# Reading a nanobody interface on plant TOM20

The starting design is a 112-residue nanobody modelled against a loop and neighbouring helices of TOM20, a mitochondrial import receptor subunit from a flowering plant.

Target: MDGMPTNDIDRQFFFEAALMTAEATYAKNPLDADNLTRWGGALLELSQFQQGPNCIKMVEDSISKLEEALEVNPRKHDTLWCLGNAYTSHAFLTPDHEVAKTYFRKASQYFQRAVEETARWPSDQLLA

Starting nanobody: EVQLVESGGGLVQAGGSLRLSCVASGIIFGLGLQAWYRQPPGNERDWVATIRSGKTKYADSVKGRFTVSRDNAKNTLYLQMNSLEPEDTATYYCWDGSGQIWGQGTLVTVSS

The predicted pose of the binder on its target:
């Protein structure tokens, strides 16, 4: 994979291409958890270039793909991290304080699960 | 020990039908995520059908001809294949999401 672009136009193009690749891959295998995670991550990155309702919709689409990835592989740590970030973004975009609290709570739960899976991964690789 | 065992493959004439079975042991399918894949000779493994919570999805190439189902009392996943065509020739694999495991595969050969 080529290195990440540094300017906004090139970053937007990069993630738009990633969406097209993710959609094509999904048509051939809808149970590819890595692809679903890349898709959700790309949507979250692209949301930063959107305004108002379009931003919120794109964050929601990101969450949808990432949750689908966890249905395929419930212990995938990079998916859990990305969900934590996506729910955090959703919370900051939510004006109703009580609803935003629920999104922050979900984000916290996903981050905690990601930490637990990351800790298990290093332990599984270390000889006890 | 978690294990998936496919059966029901064989030689069939074009236009015919077969029913594949996948019996799970050491894990319970329940309302979980299961799928059928197939690998044509010399090609990559392709997704065929998905079942979860009674909802099903199919690859375009098999839609209308194949049906995935699950019998939870027997802990068995099925693939009913009708109107078989020579391009359906492949090794068919069962996959379970909760176990993240594959079966051994069962060969289906469709002759002209």
């Amino acid at each position: 994979m080529d290195g990440m672009p540094t300017n906004d136009i090139d970053r937007q193009f990069f993630f738009e291409a990633a969406l097209m690749t993710a959609e094509a891959t999904y048509a051939k295998n809808p149970l590819d958890a890595d692809n679903l995670t890349r898709w959700g991550g790309a949507l979250l990155e692209l949301s930063q270039f959107q305004q108002g309702p379009n931003c919120i919709k794109m964050v929601e689409d990101s969450i949808s793909k990432l949750e689908e990835a966890l249905e395929v592989n419930p212990r995938k740590h990079d998916t859990l991290w990305c969900l934590g970030n996506a729910y955090t973004s959703h919370a900051f975009l939510t004006p109703d304080h009580e609803v935003a609290k629920t999104y922050f709570r979900k984000a916290s739960q996903y981050f905690q699960r990601a930490v637990e899976e990351t800790a298990r991964w290093p332990s599984d690789q270390l000889l006890a | 020990e978690v294990q998936l065992v496919e059966s029901g493959g064989g030689l069939v004439q074009a236009g015919g039908s077969l029913r594949l079975s996948c019996v799970a042991s050491g894990i319970i399918f329940g309302l979980g995520l299961q799928a059928w894949y197939r690998q044509p000779p010399g090609n990559e493994r392709d997704w065929v059908a998905t079942i979860r919570s009674g909802k099903t999805k199919y690859a375009d190439s098999v839609k209308g001809r194949f049906t995935v189902s699950r019998d939870n009392a027997k802990n068995t996943l099925y693939l009913q294949m009708n109107s078989l065509e020579p391009e359906d020739t492949a090794t068919y694999y069962c996959w379970d999401g909760s176990g993240q495991i594959w079966g051994q595969g069962t060969l289906v050969t469709v002759s002209s």

Numbering runs sequentially along each chain, not by an antibody scheme. The nanobody's Leu33 (CDR1), Thr50 (CDR2) and Trp95 (CDR3) gather around target Leu31, and Arg52 forms a salt bridge with target Glu71. Framework Tyr37 and Trp47 meet target Asn29, while Gln100 hydrogen-bonds to the backbone of target Val72.

All structures and outcomes here are model predictions, untested by experiment. Each round alters the template, the best nanobody so far.

## Round 1

Q: Leu33 packs against target Leu31 and Val72. What does changing leucine 33 to valine do?

A: Predicted affinity rises, and Val33 enters the template. It keeps target Leu31 and trades Val72 for Glu71; the shorter side chain may let CDR1 sit closer.

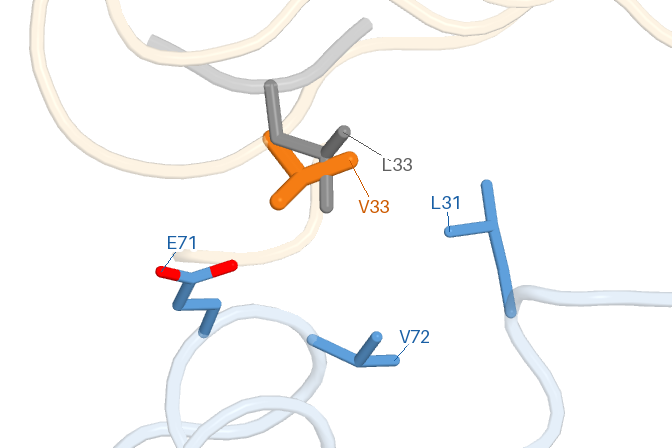
Leucine 33 to valine near target Leu31, Glu71 and Val72, with the old side chain gray, the new orange and target residues blue. Each close-up shows one of several predicted models, with close polar atoms joined by dashes; the description keeps to bonds found in a majority of the models.

## Round 2

Q: Thr50 rests on target Leu31, and Gly97 grazes target Val72 and Pro74. What follows from threonine 50 to tyrosine with glycine 97 to valine?

A: A large predicted loss, with no reliable binding pose. Both replacements add bulk, but this pair cannot assign blame.

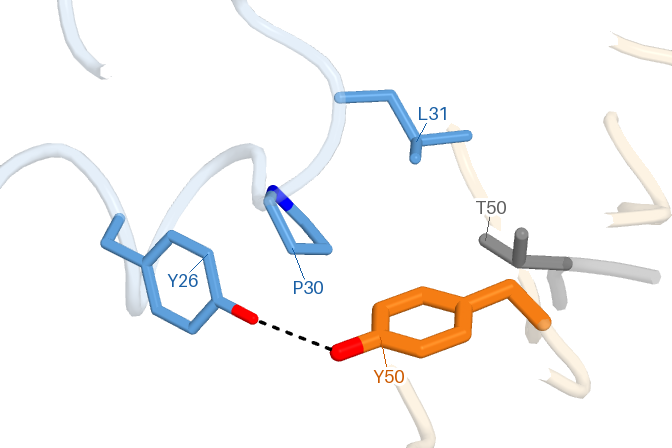
Threonine 50 to tyrosine near target Tyr26, Pro30 and Leu31.

## Round 3

Q: Arg52 now forms salt bridges with target Glu68 and Glu71, while Gly97 skims the surface. How does arginine 52 to asparagine fare alongside glycine 97 to proline?

A: It comes out far behind in the prediction, without a convincing pose. Asparagine removes the charge and proline restricts the backbone; either could be responsible.

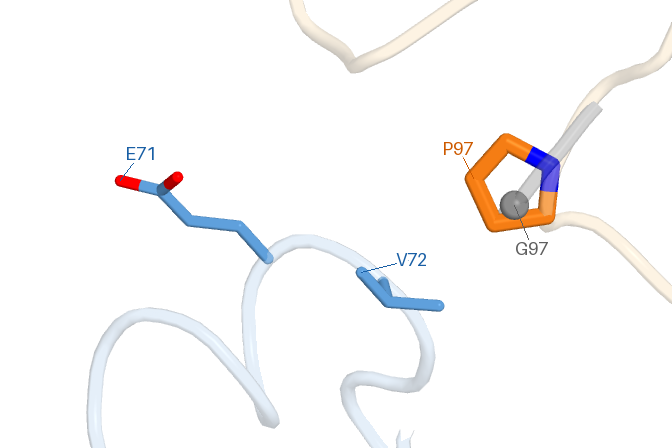
Glycine 97 to proline near target Glu71 and Val72.

## Round 4

Q: Arg52 pairs with those glutamates, and Trp95 covers target Leu31 and Val72. What about arginine 52 to lysine plus tryptophan 95 to leucine?

A: Predicted affinity falls sharply, and placement becomes uncertain. Lysine keeps the charge without arginine's forked tip, and leucine offers less hydrophobic surface. Their effects are inseparable here.

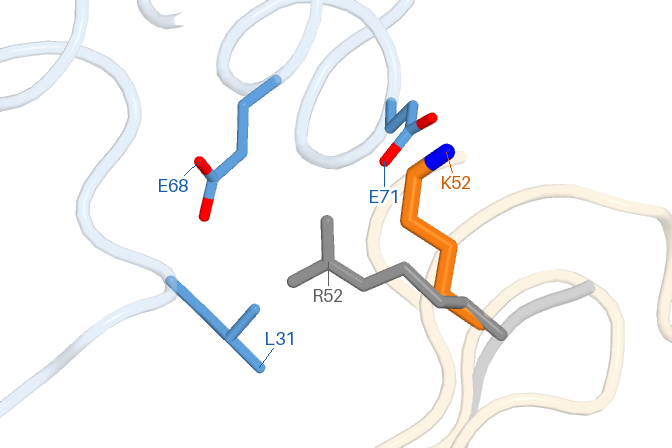
Arginine 52 to lysine, overlaid on the earlier pose near target Leu31, Glu68 and Glu71.

## Round 5

Q: Gly97 only brushes target Val72 and Pro74. What does glycine 97 to valine do alone?

A: It is expected to reduce affinity greatly, and no dependable pose emerges. CDR3 may need glycine's small size or backbone freedom. This replacement could account for round 2 by itself.

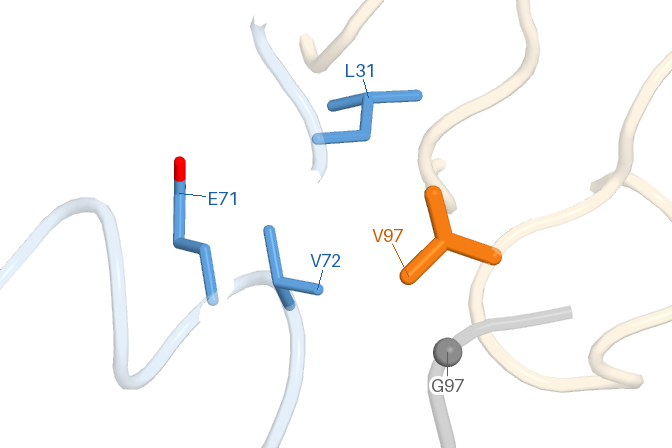
Glycine 97 to valine near target Leu31, Glu71 and Val72.

## Round 6

Q: Gly32 has no stable target contact, whereas Arg52 bridges target Glu68 and Glu71. What comes of glycine 32 to arginine with arginine 52 to tyrosine?

A: The prediction shows a heavy loss and no settled pose. Tyrosine cannot form salt bridges, and Arg32 may crowd CDR1, but neither is tested alone.

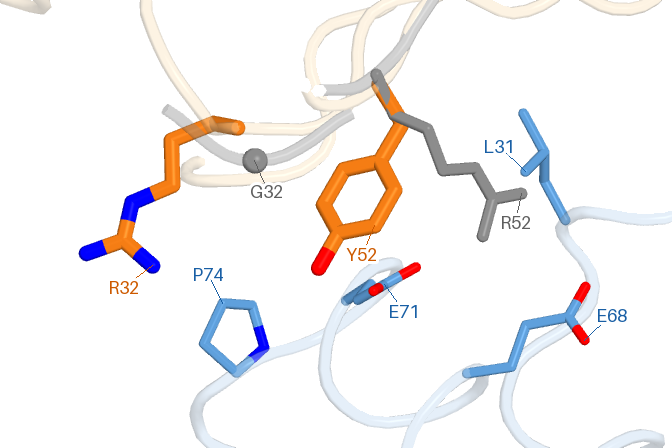
Glycine 32 to arginine and arginine 52 to tyrosine, overlaid on the earlier pose near target Leu31, Glu68, Glu71 and Pro74.

## Round 7

Q: Ser98 lightly touches target Pro74. What happens with serine 98 to proline?

A: Predicted affinity is essentially unchanged, so the template keeps serine. Pro98 grazes target Glu71, Val72 and Pro74, and Arg52 gains packing on target Glu68. The loop apparently tolerates rigidity here.

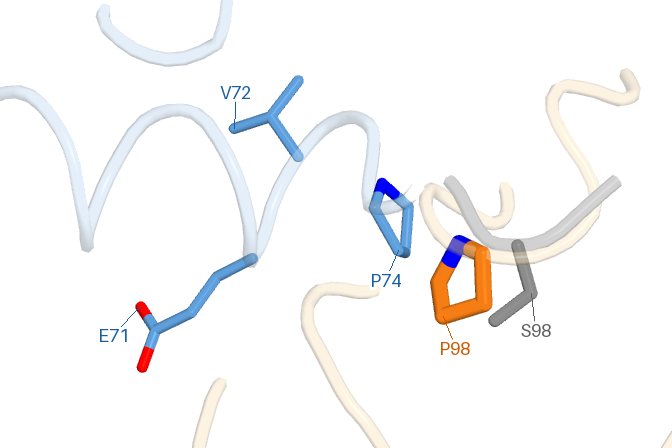
Serine 98 to proline near target Glu71, Val72 and Pro74.

## Round 8

Q: Trp95 lies against target Leu31 and Val72. What is the effect of tryptophan 95 to phenylalanine?

A: Predicted affinity drops steeply. Phe95 retains target Leu31 but loses Val72, although Arg52 gains packing on target Glu71. The smaller ring probably covers too little of this hydrophobic patch.

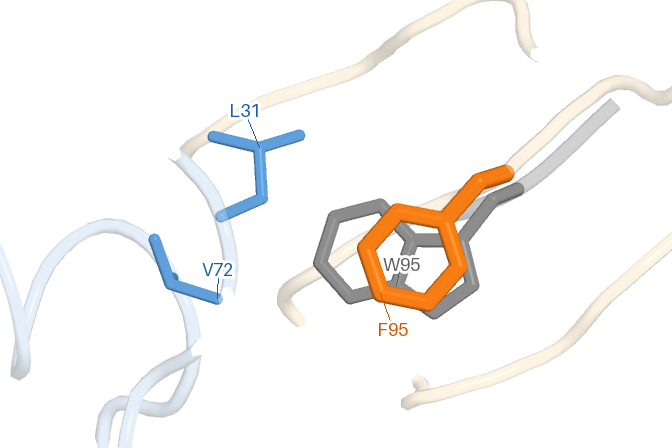
Tryptophan 95 to phenylalanine near target Leu31 and Val72.

## Round 9

Q: Thr50 leans on target Leu31. How does threonine 50 to glycine compare?

A: It lands far behind in the prediction, with no reliable pose. Removing the side chain probably leaves a gap beside target Leu31 and may loosen the nanobody's strand.

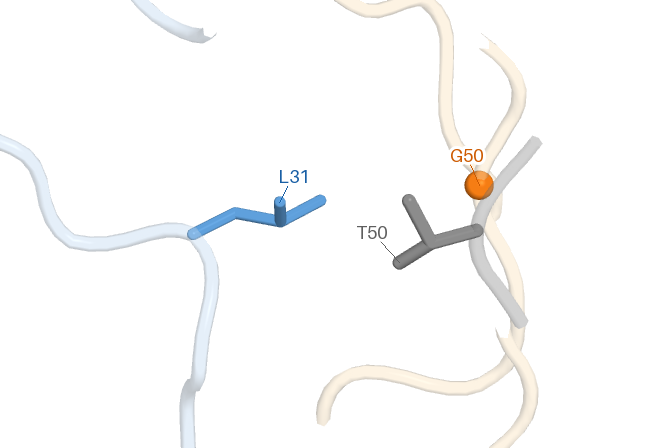
Threonine 50 to glycine near target Leu31.

## Round 10

Q: Thr50 contacts target Leu31, and Ser98 skims target Pro74. What results from threonine 50 to tyrosine with serine 98 to proline?

A: A predicted gain, and both join the template. Tyr50 packs against target Pro30 and Leu31, and Pro98 against target Pro74. Val33 adds packing on target Val72 and a backbone-to-backbone hydrogen bond with Glu71. Arg52 packs on target Glu68, while Tyr37 releases target Asn29.

Since Pro98 alone was neutral, the tyrosine's broad ring probably drives the gain, perhaps with proline's help.

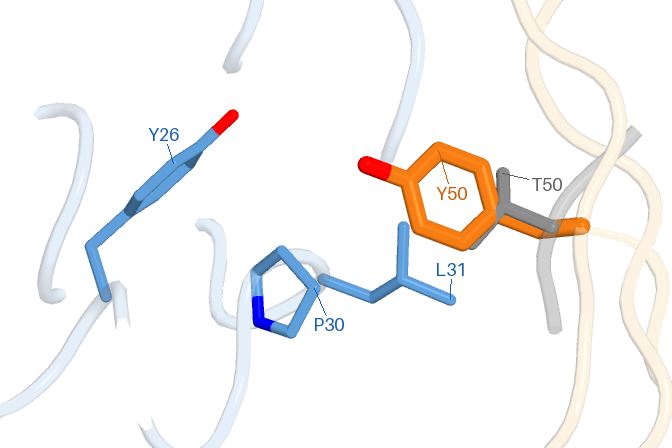
Threonine 50 to tyrosine near target Tyr26, Pro30 and Leu31.

## Round 11

Q: Gly97 now brushes target Val72, Asn73 and Pro74. What does glycine 97 to valine do in this setting?

A: Predicted affinity plunges, and the pose is again uncertain. Stiffening the neighbouring position evidently does not make room for valine.

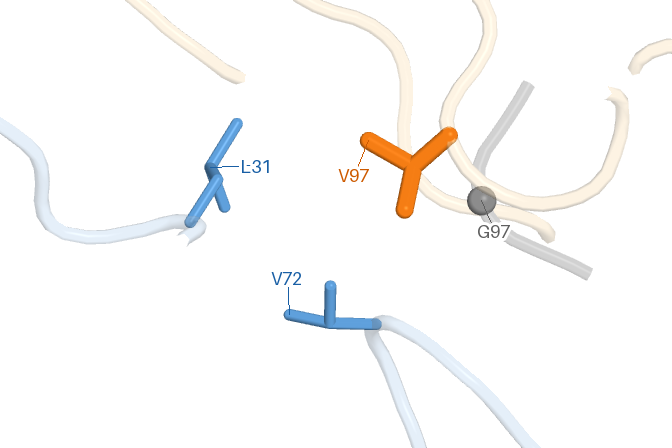
Glycine 97 to valine near target Leu31 and Val72.

## Round 12

Q: The nanobody's Phe29 makes no lasting target contact. What follows from phenylalanine 29 to aspartate?

A: The replacement is expected to reduce affinity. Asp29 also stays off the target, so contacts do not explain this. The ring may support CDR1's shape.

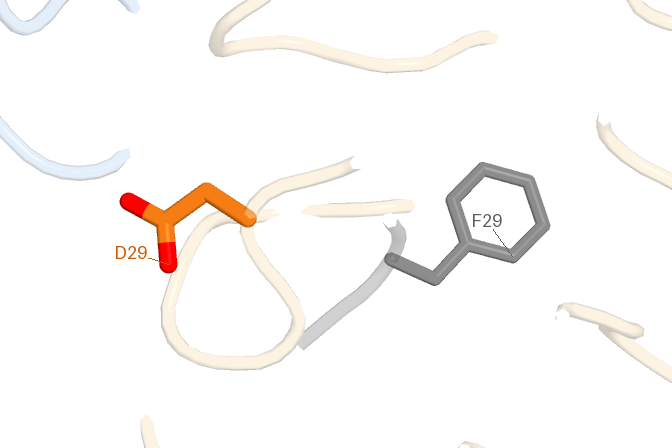
Phenylalanine 29 to aspartate, with the old nanobody overlaid on the new pose and no target residue near enough to draw.

## Round 13

Q: Ser53 hydrogen-bonds to target Glu71. How does serine 53 to arginine fare?

A: It is expected to enhance affinity, and the template takes Arg53. This residue packs against target Glu71 and forms salt bridges with both Glu67 and Glu71. A long, positive side chain likely suits this acidic helix face.

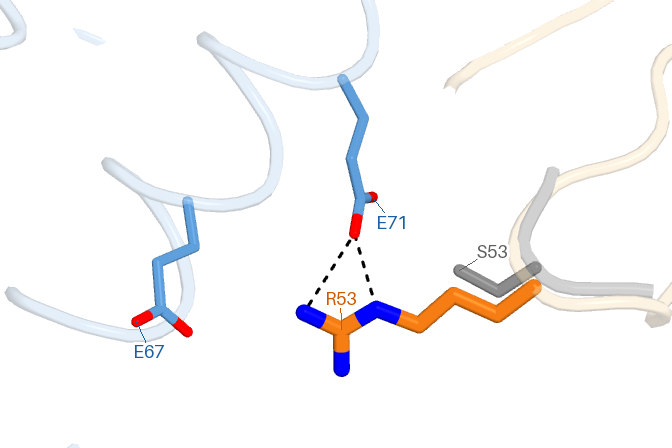
Serine 53 to arginine near target Glu67 and Glu71.

## Round 14

Q: Val33 packs on target Leu31, Glu71 and Val72 and bonds to Glu71's backbone; Gly97 grazes target Glu71 through Pro74. What about valine 33 to phenylalanine with glycine 97 to valine?

A: A large predicted loss. Val97 packs on target Val72, but Phe33 loses that contact and the backbone bond. Tyr37 and Trp47 shift toward target Asn29, giving up target Leu31 and Lys28 respectively. Either bulky replacement could be displacing the nanobody.

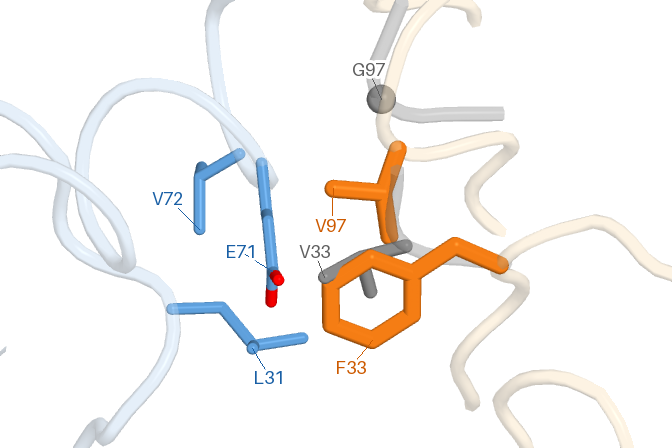
Valine 33 to phenylalanine and glycine 97 to valine near target Leu31, Glu71 and Val72.

## Round 15

Q: Gly32 just reaches target Glu71, and Trp95 packs on target Val72. What comes of glycine 32 to asparagine with tryptophan 95 to phenylalanine?

A: Predicted affinity falls a long way. Asn32 packs on target Glu71, but Phe95 has no stable contact. Val33 and Trp47 lose their hydrogen bonds to the target backbone, and Arg53 its bridge to target Glu67. Round 8 implicates Phe95, without clearing Asn32.

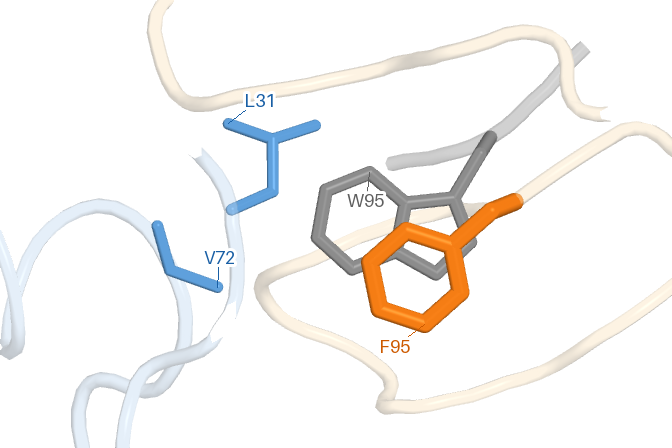
Tryptophan 95 to phenylalanine near target Leu31 and Val72.

## Round 16

Q: The nanobody's own Leu31 has no steady target contact, and Gly97 skims target Glu71 through Pro74. What happens with leucine 31 to glycine plus glycine 97 to valine?

A: The pair comes out far behind in the prediction, lacking a trustworthy pose. Val97 may suffice to explain this, leaving Gly31's effect unknown.

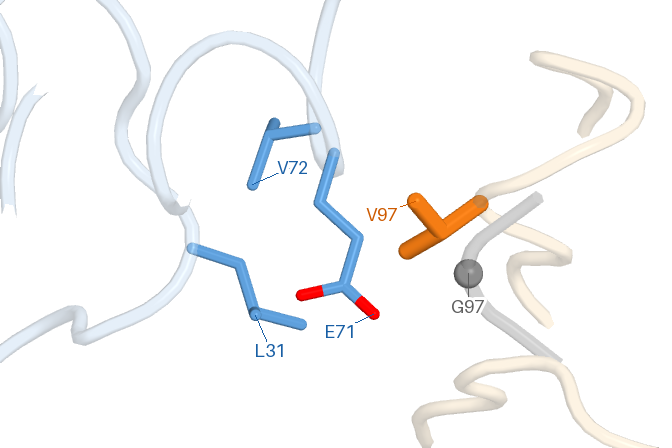
Glycine 97 to valine near target Leu31, Glu71 and Val72.

## Round 17

Q: Gly97 keeps those light contacts. With Arg53 in place, what does glycine 97 to valine do alone?

A: The predicted loss is again severe, with no secure pose. Arg53's salt bridges apparently cannot offset a crowded or strained CDR3.

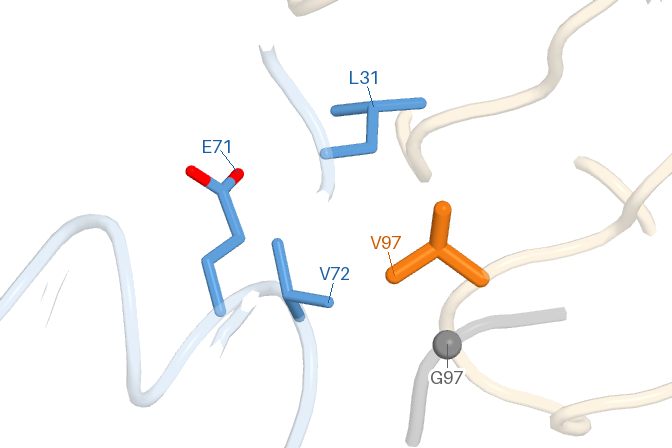
Glycine 97 to valine near target Leu31, Glu71 and Val72.

## Round 18

Q: Val33 touches target Leu31, Glu71 and Val72 and bonds to Glu71's backbone. What does valine 33 to phenylalanine do alone?

A: It is expected to reduce affinity greatly. Phe33 keeps the packing partners but loses the backbone bond. Trp47 loses its bond to target Lys28, Tyr37 leaves target Leu31 for Asn29, and Arg52 stops packing on target Glu68. The ring probably props the surfaces apart.

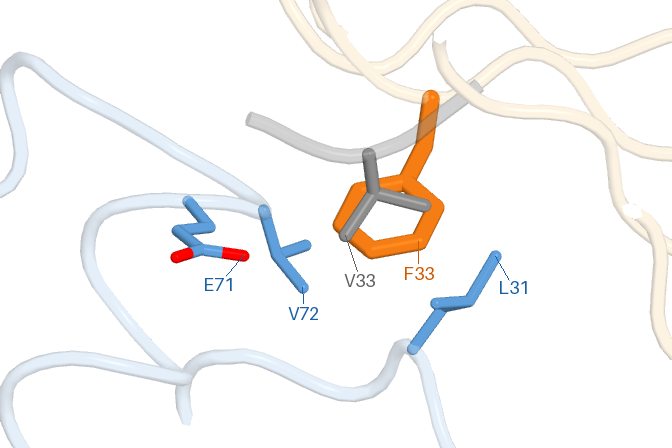
Valine 33 to phenylalanine near target Leu31, Glu71 and Val72.

## What this target wants

The best design is the round 13 template, carrying Val33, Tyr50, Arg53 and Pro98. It comes out far ahead of the start in the prediction, with moderate confidence in its interface.

Final nanobody: EVQLVESGGGLVQAGGSLRLSCVASGIIFGLGVQAWYRQPPGNERDWVAYIRRGKTKYADSVKGRFTVSRDNAKNTLYLQMNSLEPEDTATYYCWDGPGQIWGQGTLVTVSS

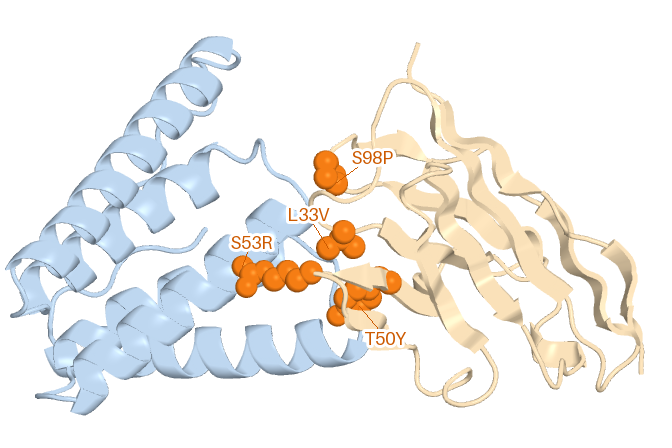
The final complex, with the target pale blue, the nanobody pale orange and the changed side chains as orange spheres.

The predictions favor a close hydrophobic fit over target Pro30, Leu31 and Val72: compact valine at nanobody position 33, tyrosine at 50 and tryptophan at 95, with Tyr37 alongside. Val33, Trp47 and Gln100 hydrogen-bond to the target backbone at Glu71, Lys28 and Val72 respectively.

They also favor positive charge facing target Glu67, Glu68 and Glu71, supplied by Arg52 and Arg53, although position 52 is never varied alone. Proline suits position 98, but 97 is best left as glycine. The models argue against a bulky ring at 33, a smaller ring at 95, glycine at 50 and aspartate in place of Phe29.